# Mutating a minibinder against an immunity 8 family protein

The surface this binder covers combines several β-strands with neighbouring loops and the acidic, aromatic C-terminal stretch of the target, an immunity 8 family protein from Actinomycetota. The 69-residue binder meets it with its second and third helices. All structures here are computed, and whether a mutation strengthens, weakens or maintains binding is also calculated, not measured.

Target sequence: MKAVIRSLMSVDVDDLPSWAPEDDRWSLGLRILAGPDDGPGEESFDLTVCSLSWMTDQVRKDGVFAGRHHLIVEWYDWPLIEAHVRRRVATCEGADWAEVAAKIGRFAYWEFEDYVE

Starting binder: MTAEEQLAITEQVMNRYRELRAQGLSPKQAHRQLREEVDVFAATFPEKKDRHTVIFIFLSVINYFRAQQ

Co-folded model of the target and the binder:
Amino acid sequence: MKAVIRSLMSVDVDDLPSWAPEDDRWSLGLRILAGPDDGPGEESFDLTVCSLSWMTDQVRKDGVFAGRHHLIVEWYDWPLIEAHVRRRVATCEGADWAEVAAKIGRFAYWEFEDYVE
Amino acid sequence: MTAEEQLAITEQVMNRYRELRAQGLSPKQAHRQLREEVDVFAATFPEKKDRHTVIFIFLSVINYFRAQQ
């Protein structure tokens, strides 16, 4: 089983291809809506895309920043960001959806990640 | 979608989550069942922007209830 990206969206930005940050200190919440390639449905996987300057500011707040679920880029280049995300998702393969989703969760926050059974 | 509509959807999603928990579903089970129902509801909106807003509201409600656990 593999994942299909059904949508890439952001609550911060209406049109990801045409967006331009106001300065070099920017971050963008990217939501990946993905589901199984052999069935219906979708789940949410959230990734913060950010500039080096923005990440530097985060590190400076407390002297450390864990960095999980972040994609750091030099400048906002949507074709590059989209290609990277699609490539990372395409390598996530498993026996069932929970395994595939857990592999996506290695780089993007899976909406079911924090539940304890 | 208007702010008034967003508030109404928020209240409906919150009430449905509480209802599912009252039926004995765990937090994870309630989240999963509600996700399925919300996906069907979101599909009734012709505009992609509104469907994304519905999903955003849903996840915000889930995060609200997780913070109270």
């Amino acid at each position: 089983m593999k994942a299909v990206i059904r949508s890439l969206m952001s609550v911060d930005v209406d049109d990801l291809p045409s967006w331009a940050p106001e300065d070099d200190r920017w971050s963008l919440g990217l939501r990946i809506l993905a589901g199984p390639d052999d069935g219906p449905g979708e789940e949410s996987f959230d990734l913060t895309v950010c500039s080096l300057s923005w990440m530097t500011d985060q590190v400076r707040k407390d002297g450390v920043f864990a960095g999980r679920h972040h994609l750091i880029v030099e400048w906002y280049d949507w074709p590059l960001i989209e290609a990277h995300v699609r490539r990372r998702v395409a390598t996530c393969e498993g026996a069932d959806w929970a395994e595939v989703a857990a592999k996506i969760g290695r780089f993007a926050y899976w909406e079911f990640e924090d539940y304890v059974e | 979608m208007t702010a008034e509509e967003q508030l109404a959807i928020t209240e409906q999603v919150m009430n449905r989550y509480r209802e599912l928990r009252a039926q004995g579903l765990s937090p994870k089970q309630a989240h999963r069942q509600l996700r399925e129902e919300v996906d069907v509801f979101a599909a009734t909106f012709p505009e992609k922007k509104d469907r994304h807003t519905v999903i955003f509201i849903f996840l915000s409600v889930i995060n609200y209830f997780r913070a109270q656990q």

Each round mutates the current lead, initially the starting binder, and is compared with it.

## Round 1: F to N at position 56

The binder's F56, in helix 3, rests against target V11. The binder bearing asparagine here is predicted to stick better and becomes the current lead. N56 keeps the V11 contact and hydrogen-bonds to target R31, while binder I55 and L59 gain packing on target M9 and S44. A small polar group probably suits the neighbouring arginine better than a bulky ring.

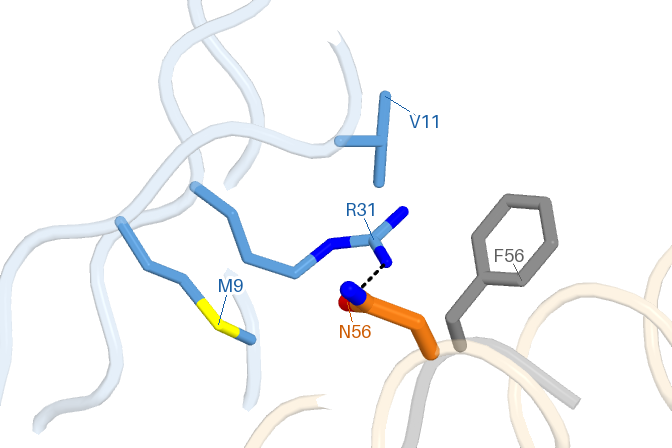
F to N at position 56 beside target M9, V11 and R31, with the old side chain gray, the new one orange and target residues blue. Here and below, any dashes link polar atoms that lie close in one sampled model; the discussion ignores those that don't recur across predictions.

## Round 2: K to L at position 28, I to L at position 62, R to M at position 66

Binder K28 lies against target Y115 and forms a salt bridge with E117. Binder I62 grazes Y115, and R66 both packs against it and hydrogen-bonds to it. Together, the mutations give a severely compromised predicted affinity. No reliable complex emerges. Removing two positive charges beside an acidic stretch is a plausible cause, though their effects cannot be separated.

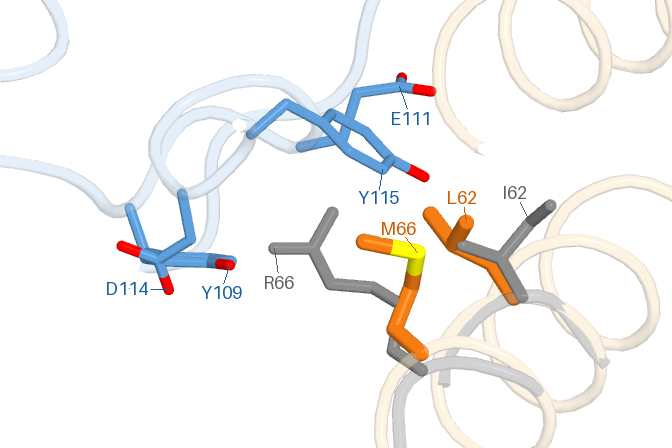
R to M at position 66 and I to L at position 62, overlaid on the earlier pose near target Y109, E111, D114 and Y115.

## Round 3: R to S at position 66

Here only binder R66, with its hydrogen bond and packing to target Y115, changes. The sequence containing serine is predicted to bind far more loosely. S66 hardly reaches Y115, and binder N56 loses contact with target V11. This single mutation shows that R66 matters, probably through its reach and hydrogen-bonding tip.

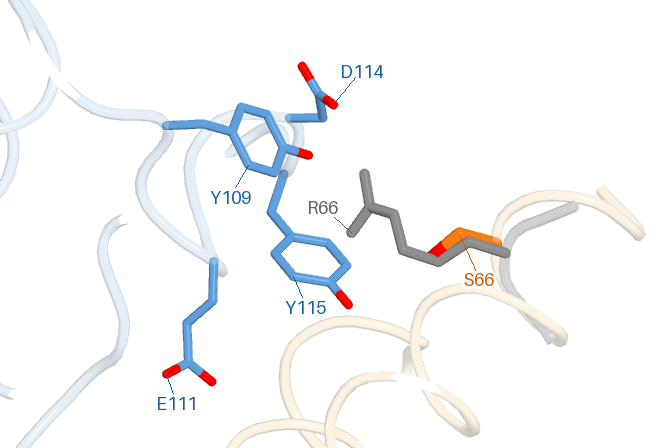
R to S at position 66, with target Y109, E111, D114 and Y115.

## Round 4: H to F at position 31, R to K at position 66

Binder H31, in helix 2, hydrogen-bonds to target E111 and Y115 and packs against both and F112. Binder R66 also holds Y115. As a result of these mutations, much predicted affinity is lost. The model finds no convincing placement. Keeping a ring and a positive charge is not enough, perhaps because phenylalanine lacks histidine's polar nitrogens and lysine lacks arginine's broad guanidinium group.

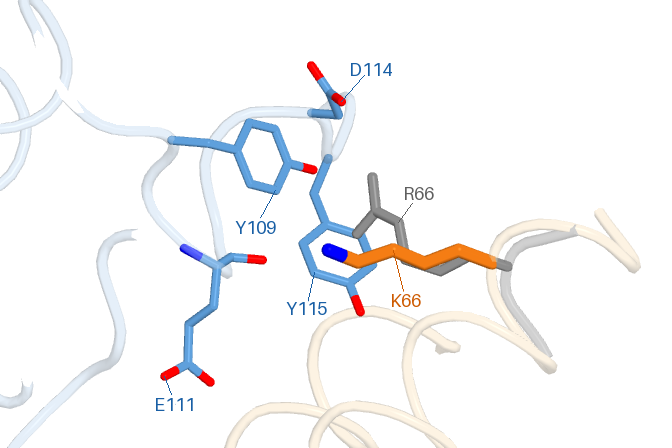
R to K at position 66, overlaid on the earlier pose near target Y109, E111, D114 and Y115.

## Round 5: D to N at position 39, H to F at position 52

Binder D39 sits near the like-charged target E42, while binder H52 hydrogen-bonds to target S7 and touches M9. Introduce both mutations and predicted binding improves, so both enter the current lead.

N39 hydrogen-bonds to the backbone of target E42, and F52 spreads over target S7, M9 and L33. Binder R66 gains a hydrogen bond to the target E113 backbone, although binder K49 loses its salt bridge with target D14. Relieved repulsion and better coverage of a hydrophobic patch could each contribute.

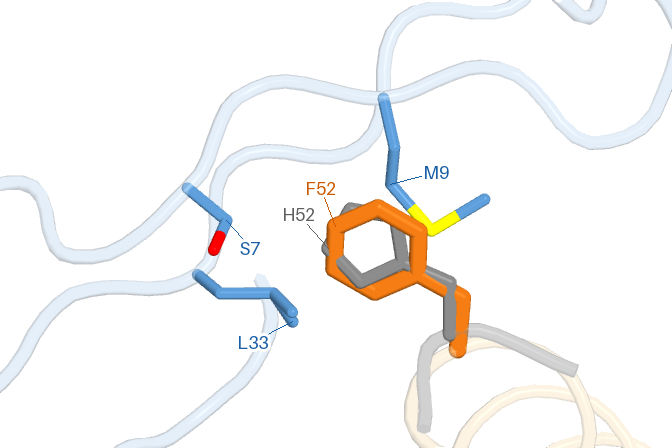
H to F at position 52, with target S7, M9 and L33.

## Round 6: K to F at position 28, N to W at position 56, R to W at position 66

Binder K28 contacts target Y115 and E117, and N56 touches target M9 and V11 while bonding to R31. Binder R66 bonds to the target backbone at E111 and E113 and leans on Y115. The binder bearing the three aromatics is expected to stick far worse.

All three rings find packing: F28 on target F112, Y115 and E117, W56 on V11, and W66 on D114 and Y115. That apparently cannot replace the lost hydrogen bonds and charges.

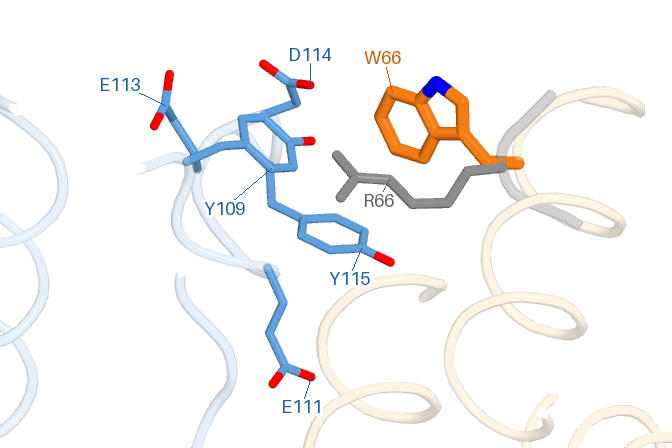
R to W at position 66, with target Y109, E111, E113, D114 and Y115.

## Round 7: R to F at position 32, L to S at position 59

Binder R32 pairs with target E43 and touches F112, while binder L59 nestles against target R31, S44 and E111. The mutations give a compromised computed affinity. F32 keeps only the F112 contact, and S59 trades its packing for a hydrogen bond to target R31. Either the missing salt bridge or the unfilled space could be responsible.

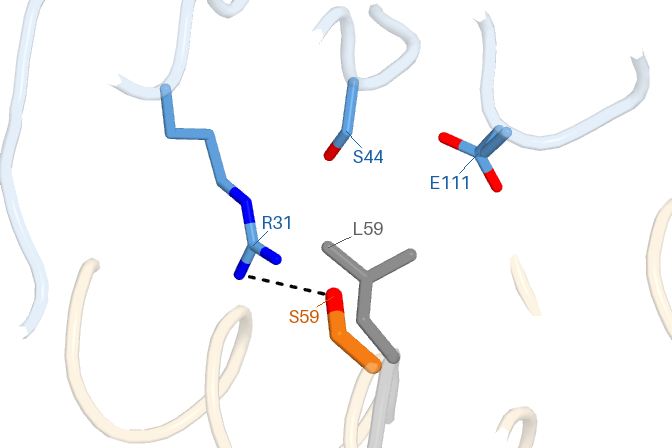
L to S at position 59, with target R31, S44 and E111.

## Round 8: L to G at position 59, R to F at position 66

Binder L59 fills the space by target R31, S44 and E111, and R66 grips the target backbone at E111 and E113. The sequence containing both mutations is predicted to bind more loosely. G59 makes no lasting contact, and F66 lies on target D114 and Y115 without hydrogen bonds. Binder R35 also lets go of target E42, suggesting that the disturbance spreads to helix 2.

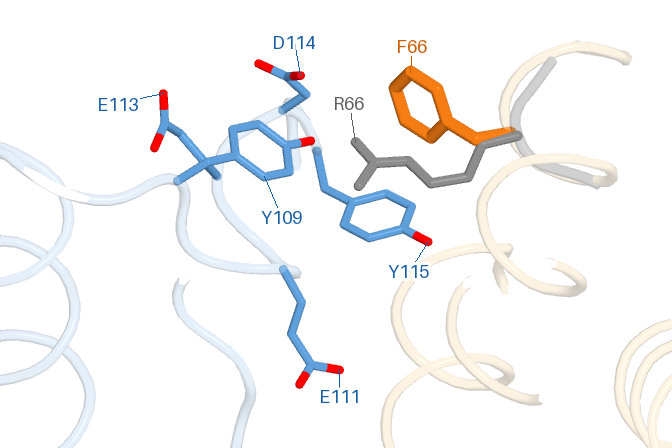
R to F at position 66, with target Y109, E111, E113, D114 and Y115.

## Round 9: R to K at position 35, I to K at position 55, L to S at position 59

Binder R35 forms salt bridges with target E42 and E111, bonds to S44 and the E42 backbone, and touches E43. Binder I55 skims target L33, E42 and S44, and L59 packs on target R31, S44 and E111. With these mutations, predicted affinity is lost.

K35 keeps the E111 salt bridge, K55 pairs with E42, and S59 again bonds to target R31. Two lysines seem unable to rebuild the arginine's network, though losing the leucine could also explain the decline.

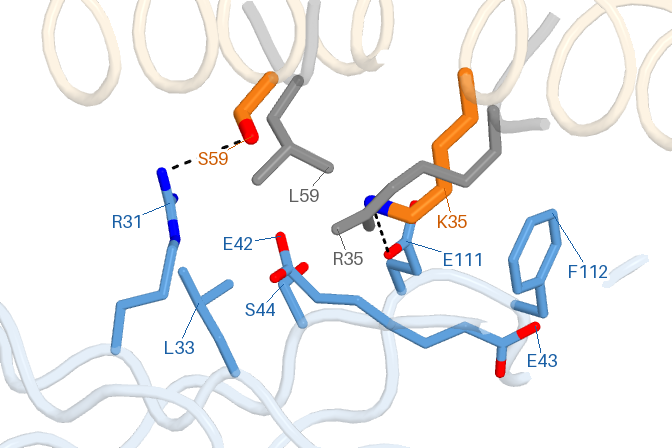
R to K at position 35 and L to S at position 59, with target R31, E42, E43, S44 and E111.

## Round 10: P to L at position 27, K to P at position 28, I to Q at position 55

Binder P27 brushes target Y115 and E117, K28 rests on both, and I55 only skims target L33, E42 and S44. Introduce these mutations and there is essentially no shift in predicted binding, so the current lead stays.

L27 and P28 both pack on target Y115, while Q55 packs on target L33 and E42 and hydrogen-bonds to E42. Binder R35 gives up its E42 salt bridge and S44 bond. Gains and losses may cancel, but K28 appears replaceable in this context.

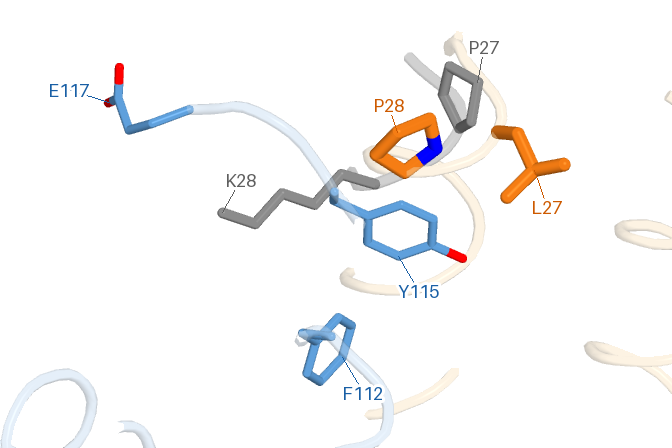
K to P at position 28 and P to L at position 27, with target F112, Y115 and E117.

## Round 11: S to T at position 26

Binder S26, in the loop before helix 2, hydrogen-bonds to target E117. The binder bearing threonine is predicted to stick about as well as the current lead, which is retained. T26 scarcely contacts E117, so this bond to the target's last residue probably contributes little.

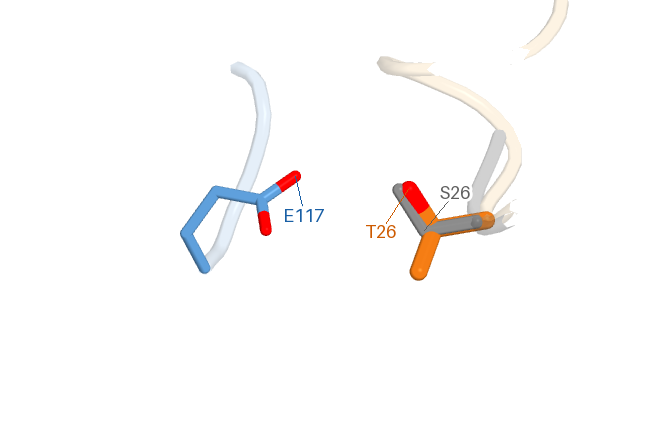
S to T at position 26, with target E117.

## Round 12: E to R at position 4, N to D at position 39

Binder E4, in helix 1, has no regular target contact, and N39 bonds to the backbone of target E42. The mutations give a weaker predicted affinity. R4 also stays clear of the target, while D39 puts a negative charge back beside E42. Renewed repulsion is the likelier cause, although the two changes are not tested apart.

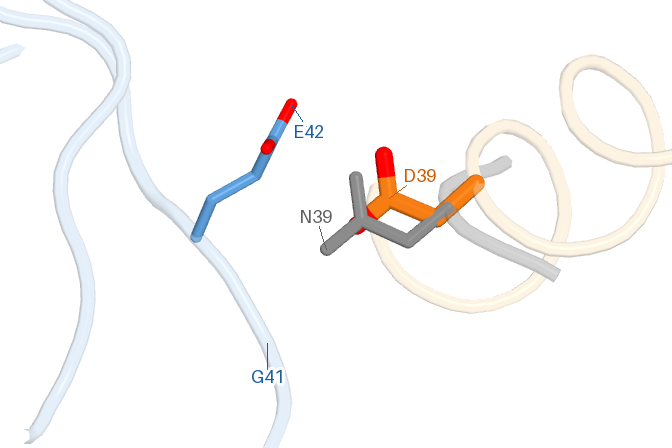
N to D at position 39, with target G41 and E42.

## Round 13: H to M at position 31, R to N at position 35, N to H at position 39

These binder residues line helix 2: H31 bonds to target E111 and Y115, R35 bridges E42 and E111, and N39 bonds to the E42 backbone. The sequence containing all three mutations is predicted to bind far more loosely. Its placement on the target is uncertain, plausibly because so much of the polar network is removed at once.

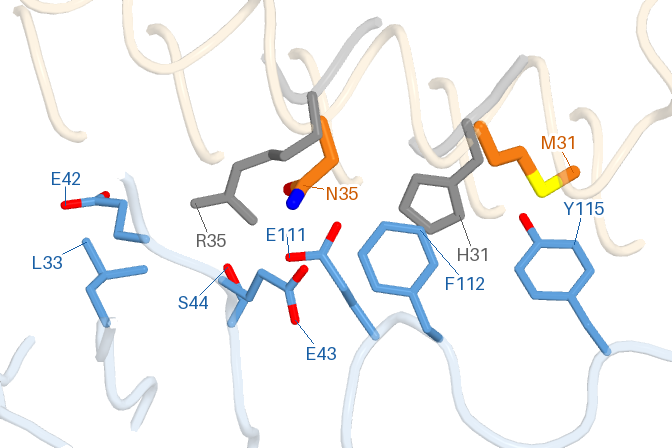
R to N at position 35 and H to M at position 31, overlaid on the earlier pose near target E42, E43, S44, E111, F112 and Y115.

## Round 14: L to K at position 59

Binder L59 packs between target R31, S44 and E111. As a result of this one mutation, predicted affinity drops sharply. K59 still touches target R31 and S44, but neither packs nor pairs with E111. An enclosed positive charge beside an arginine is probably costly. Taken with the serine and glycine variants, this suggests a site that needs uncharged bulk.

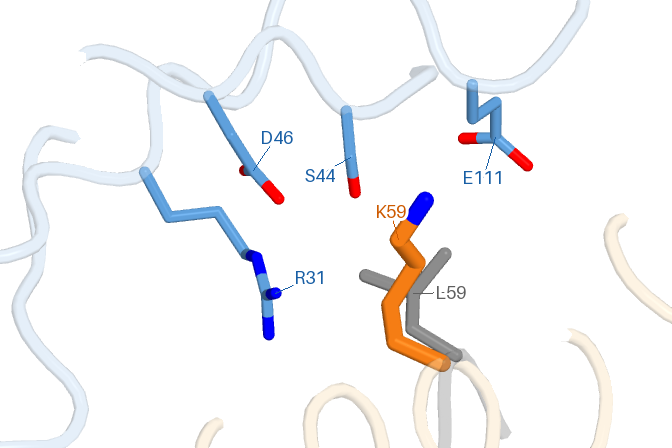
L to K at position 59, with target R31, S44, D46 and E111.

## Round 15: Q to K at position 33, F to H at position 52, N to F at position 56

Binder Q33 makes no sustained contact, F52 covers target S7, M9 and L33, and N56 bonds to target R31 while touching M9 and V11. Introduce these mutations and predicted binding declines.

K33 stays off the target. The other two restore starting residues: H52 bonds to target S7 and touches M9 but not L33, and F56 touches only V11. Reduced coverage and the lost bond to target R31 are the likely costs.

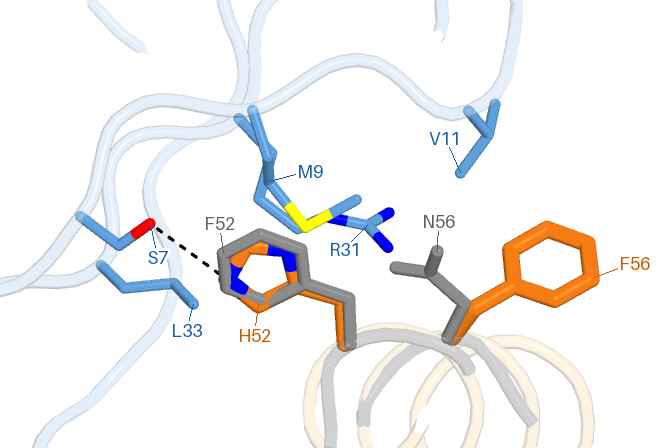
F to H at position 52 and N to F at position 56, with target S7, M9, V11, R31 and L33.

## Round 16: H to P at position 31, N to A at position 39, F to K at position 52

Binder H31 engages target E111, F112 and Y115, N39 bonds to the E42 backbone, and F52 covers target S7, M9 and L33. The binder bearing these mutations is expected to stick far worse. No dependable complex is modelled. Proline may distort helix 2, alanine has no side-chain hydrogen bond to offer, and lysine brings charge to a hydrophobic patch.

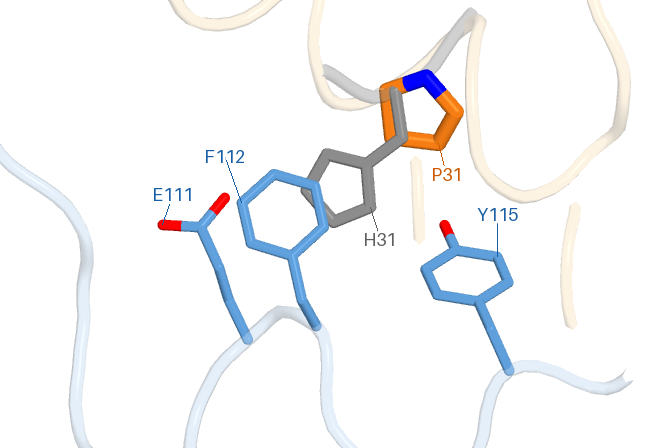
H to P at position 31, overlaid on the earlier pose near target E111, F112 and Y115.

## Round 17: R to L at position 35, F to R at position 52

Binder R35 sits among target E42, E43 and E111, and F52 lies over target S7, M9 and L33. The mutations give a greatly reduced computed affinity. No binding arrangement can be trusted. The pair presumably mismatches both sites, putting a hydrocarbon among acids and a charge on hydrophobic residues.

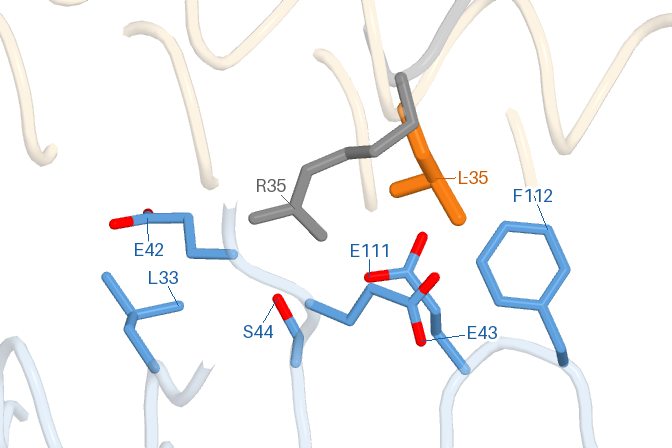
R to L at position 35, overlaid on the earlier pose near target E42, E43, S44 and E111.

## Round 18: S to Y at position 26, R to Y at position 35

Binder S26 bonds to target E117, and R35 links target E42, S44 and E111. The sequence containing both tyrosines is predicted to bind far more loosely. The model settles on no clear complex. Because the S26 bond looked dispensable in round 11, losing the arginine is the stronger suspect, though a bulky Y26 could also interfere.

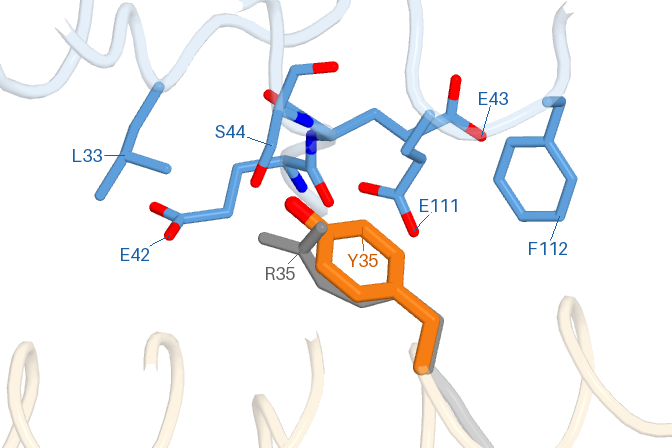
R to Y at position 35, overlaid on the earlier pose near target E42, E43, S44 and E111.

## Round 19: K to E at position 48, I to H at position 55, Y to W at position 64

All three sit in the binder's helix 3, where K48 and Y64 make no persistent contact and I55 skims target L33, E42 and S44. As a result of these mutations, predicted affinity is gained, and all three join the current lead.

E48 hydrogen-bonds to target S7 and packs on M9. H55 packs on target L33 and E42 and bonds to E42, while W64 stays off the target. As in round 10, binder R35 loses its E42 salt bridge and S44 bond. The new contacts at 48 and 55 may explain the gain, but neither is isolated.

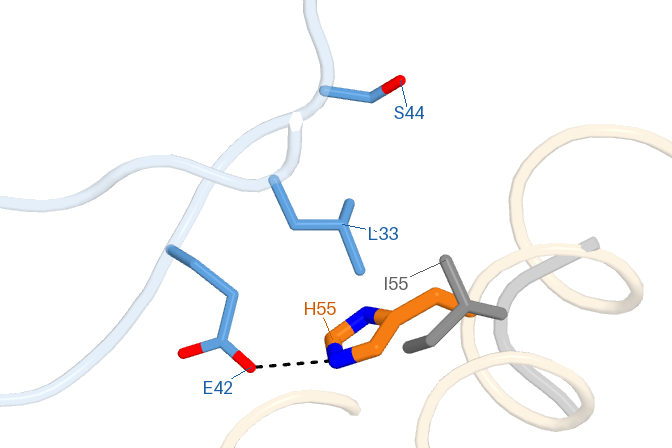
I to H at position 55, with target L33, E42 and S44.

## The resulting design

The round 19 design is the best overall. It carries N39, E48, F52, H55, N56 and W64, and is predicted to bind far better than the start, with a confidently modelled interface.

Final binder: MTAEEQLAITEQVMNRYRELRAQGLSPKQAHRQLREEVNVFAATFPEEKDRFTVHNIFLSVINWFRAQQ

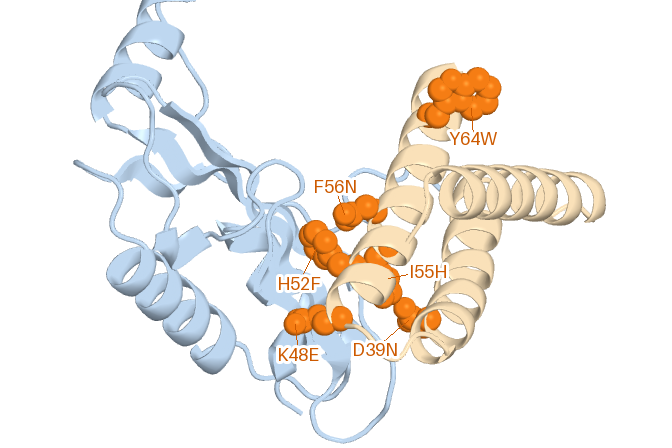
The whole final complex, with the target pale blue, the binder pale orange and side chains that differ from the start as orange spheres.

## What this target wants

Against the target's acidic residues, the predictions favor long, positive hydrogen-bond donors. Binder R66 reaches target Y109, Y115 and the E111 and E113 backbone, while R35 pairs with E111 and bonds to the E42 backbone. Binder H31 adds a polar ring against E111, F112 and Y115. Every variant replacing one of these three fares worse, though only R66 is tested alone.

Over the strands, the predictions favor phenylalanine at binder position 52 for target M9 and L33, leucine at 59 for uncharged packing, and a small amide at 56 for target R31. Neutral donors at binder positions 39 and 55 suit target E42, and glutamate at 48 can bond to target S7. Binder positions 26 to 28 appear more tolerant.

The computed results argue against an acid at binder position 39, a positive charge at 52 or 59, a very small residue at 59, and aromatic packing in place of the hydrogen bonds at 31, 35, 56 and 66.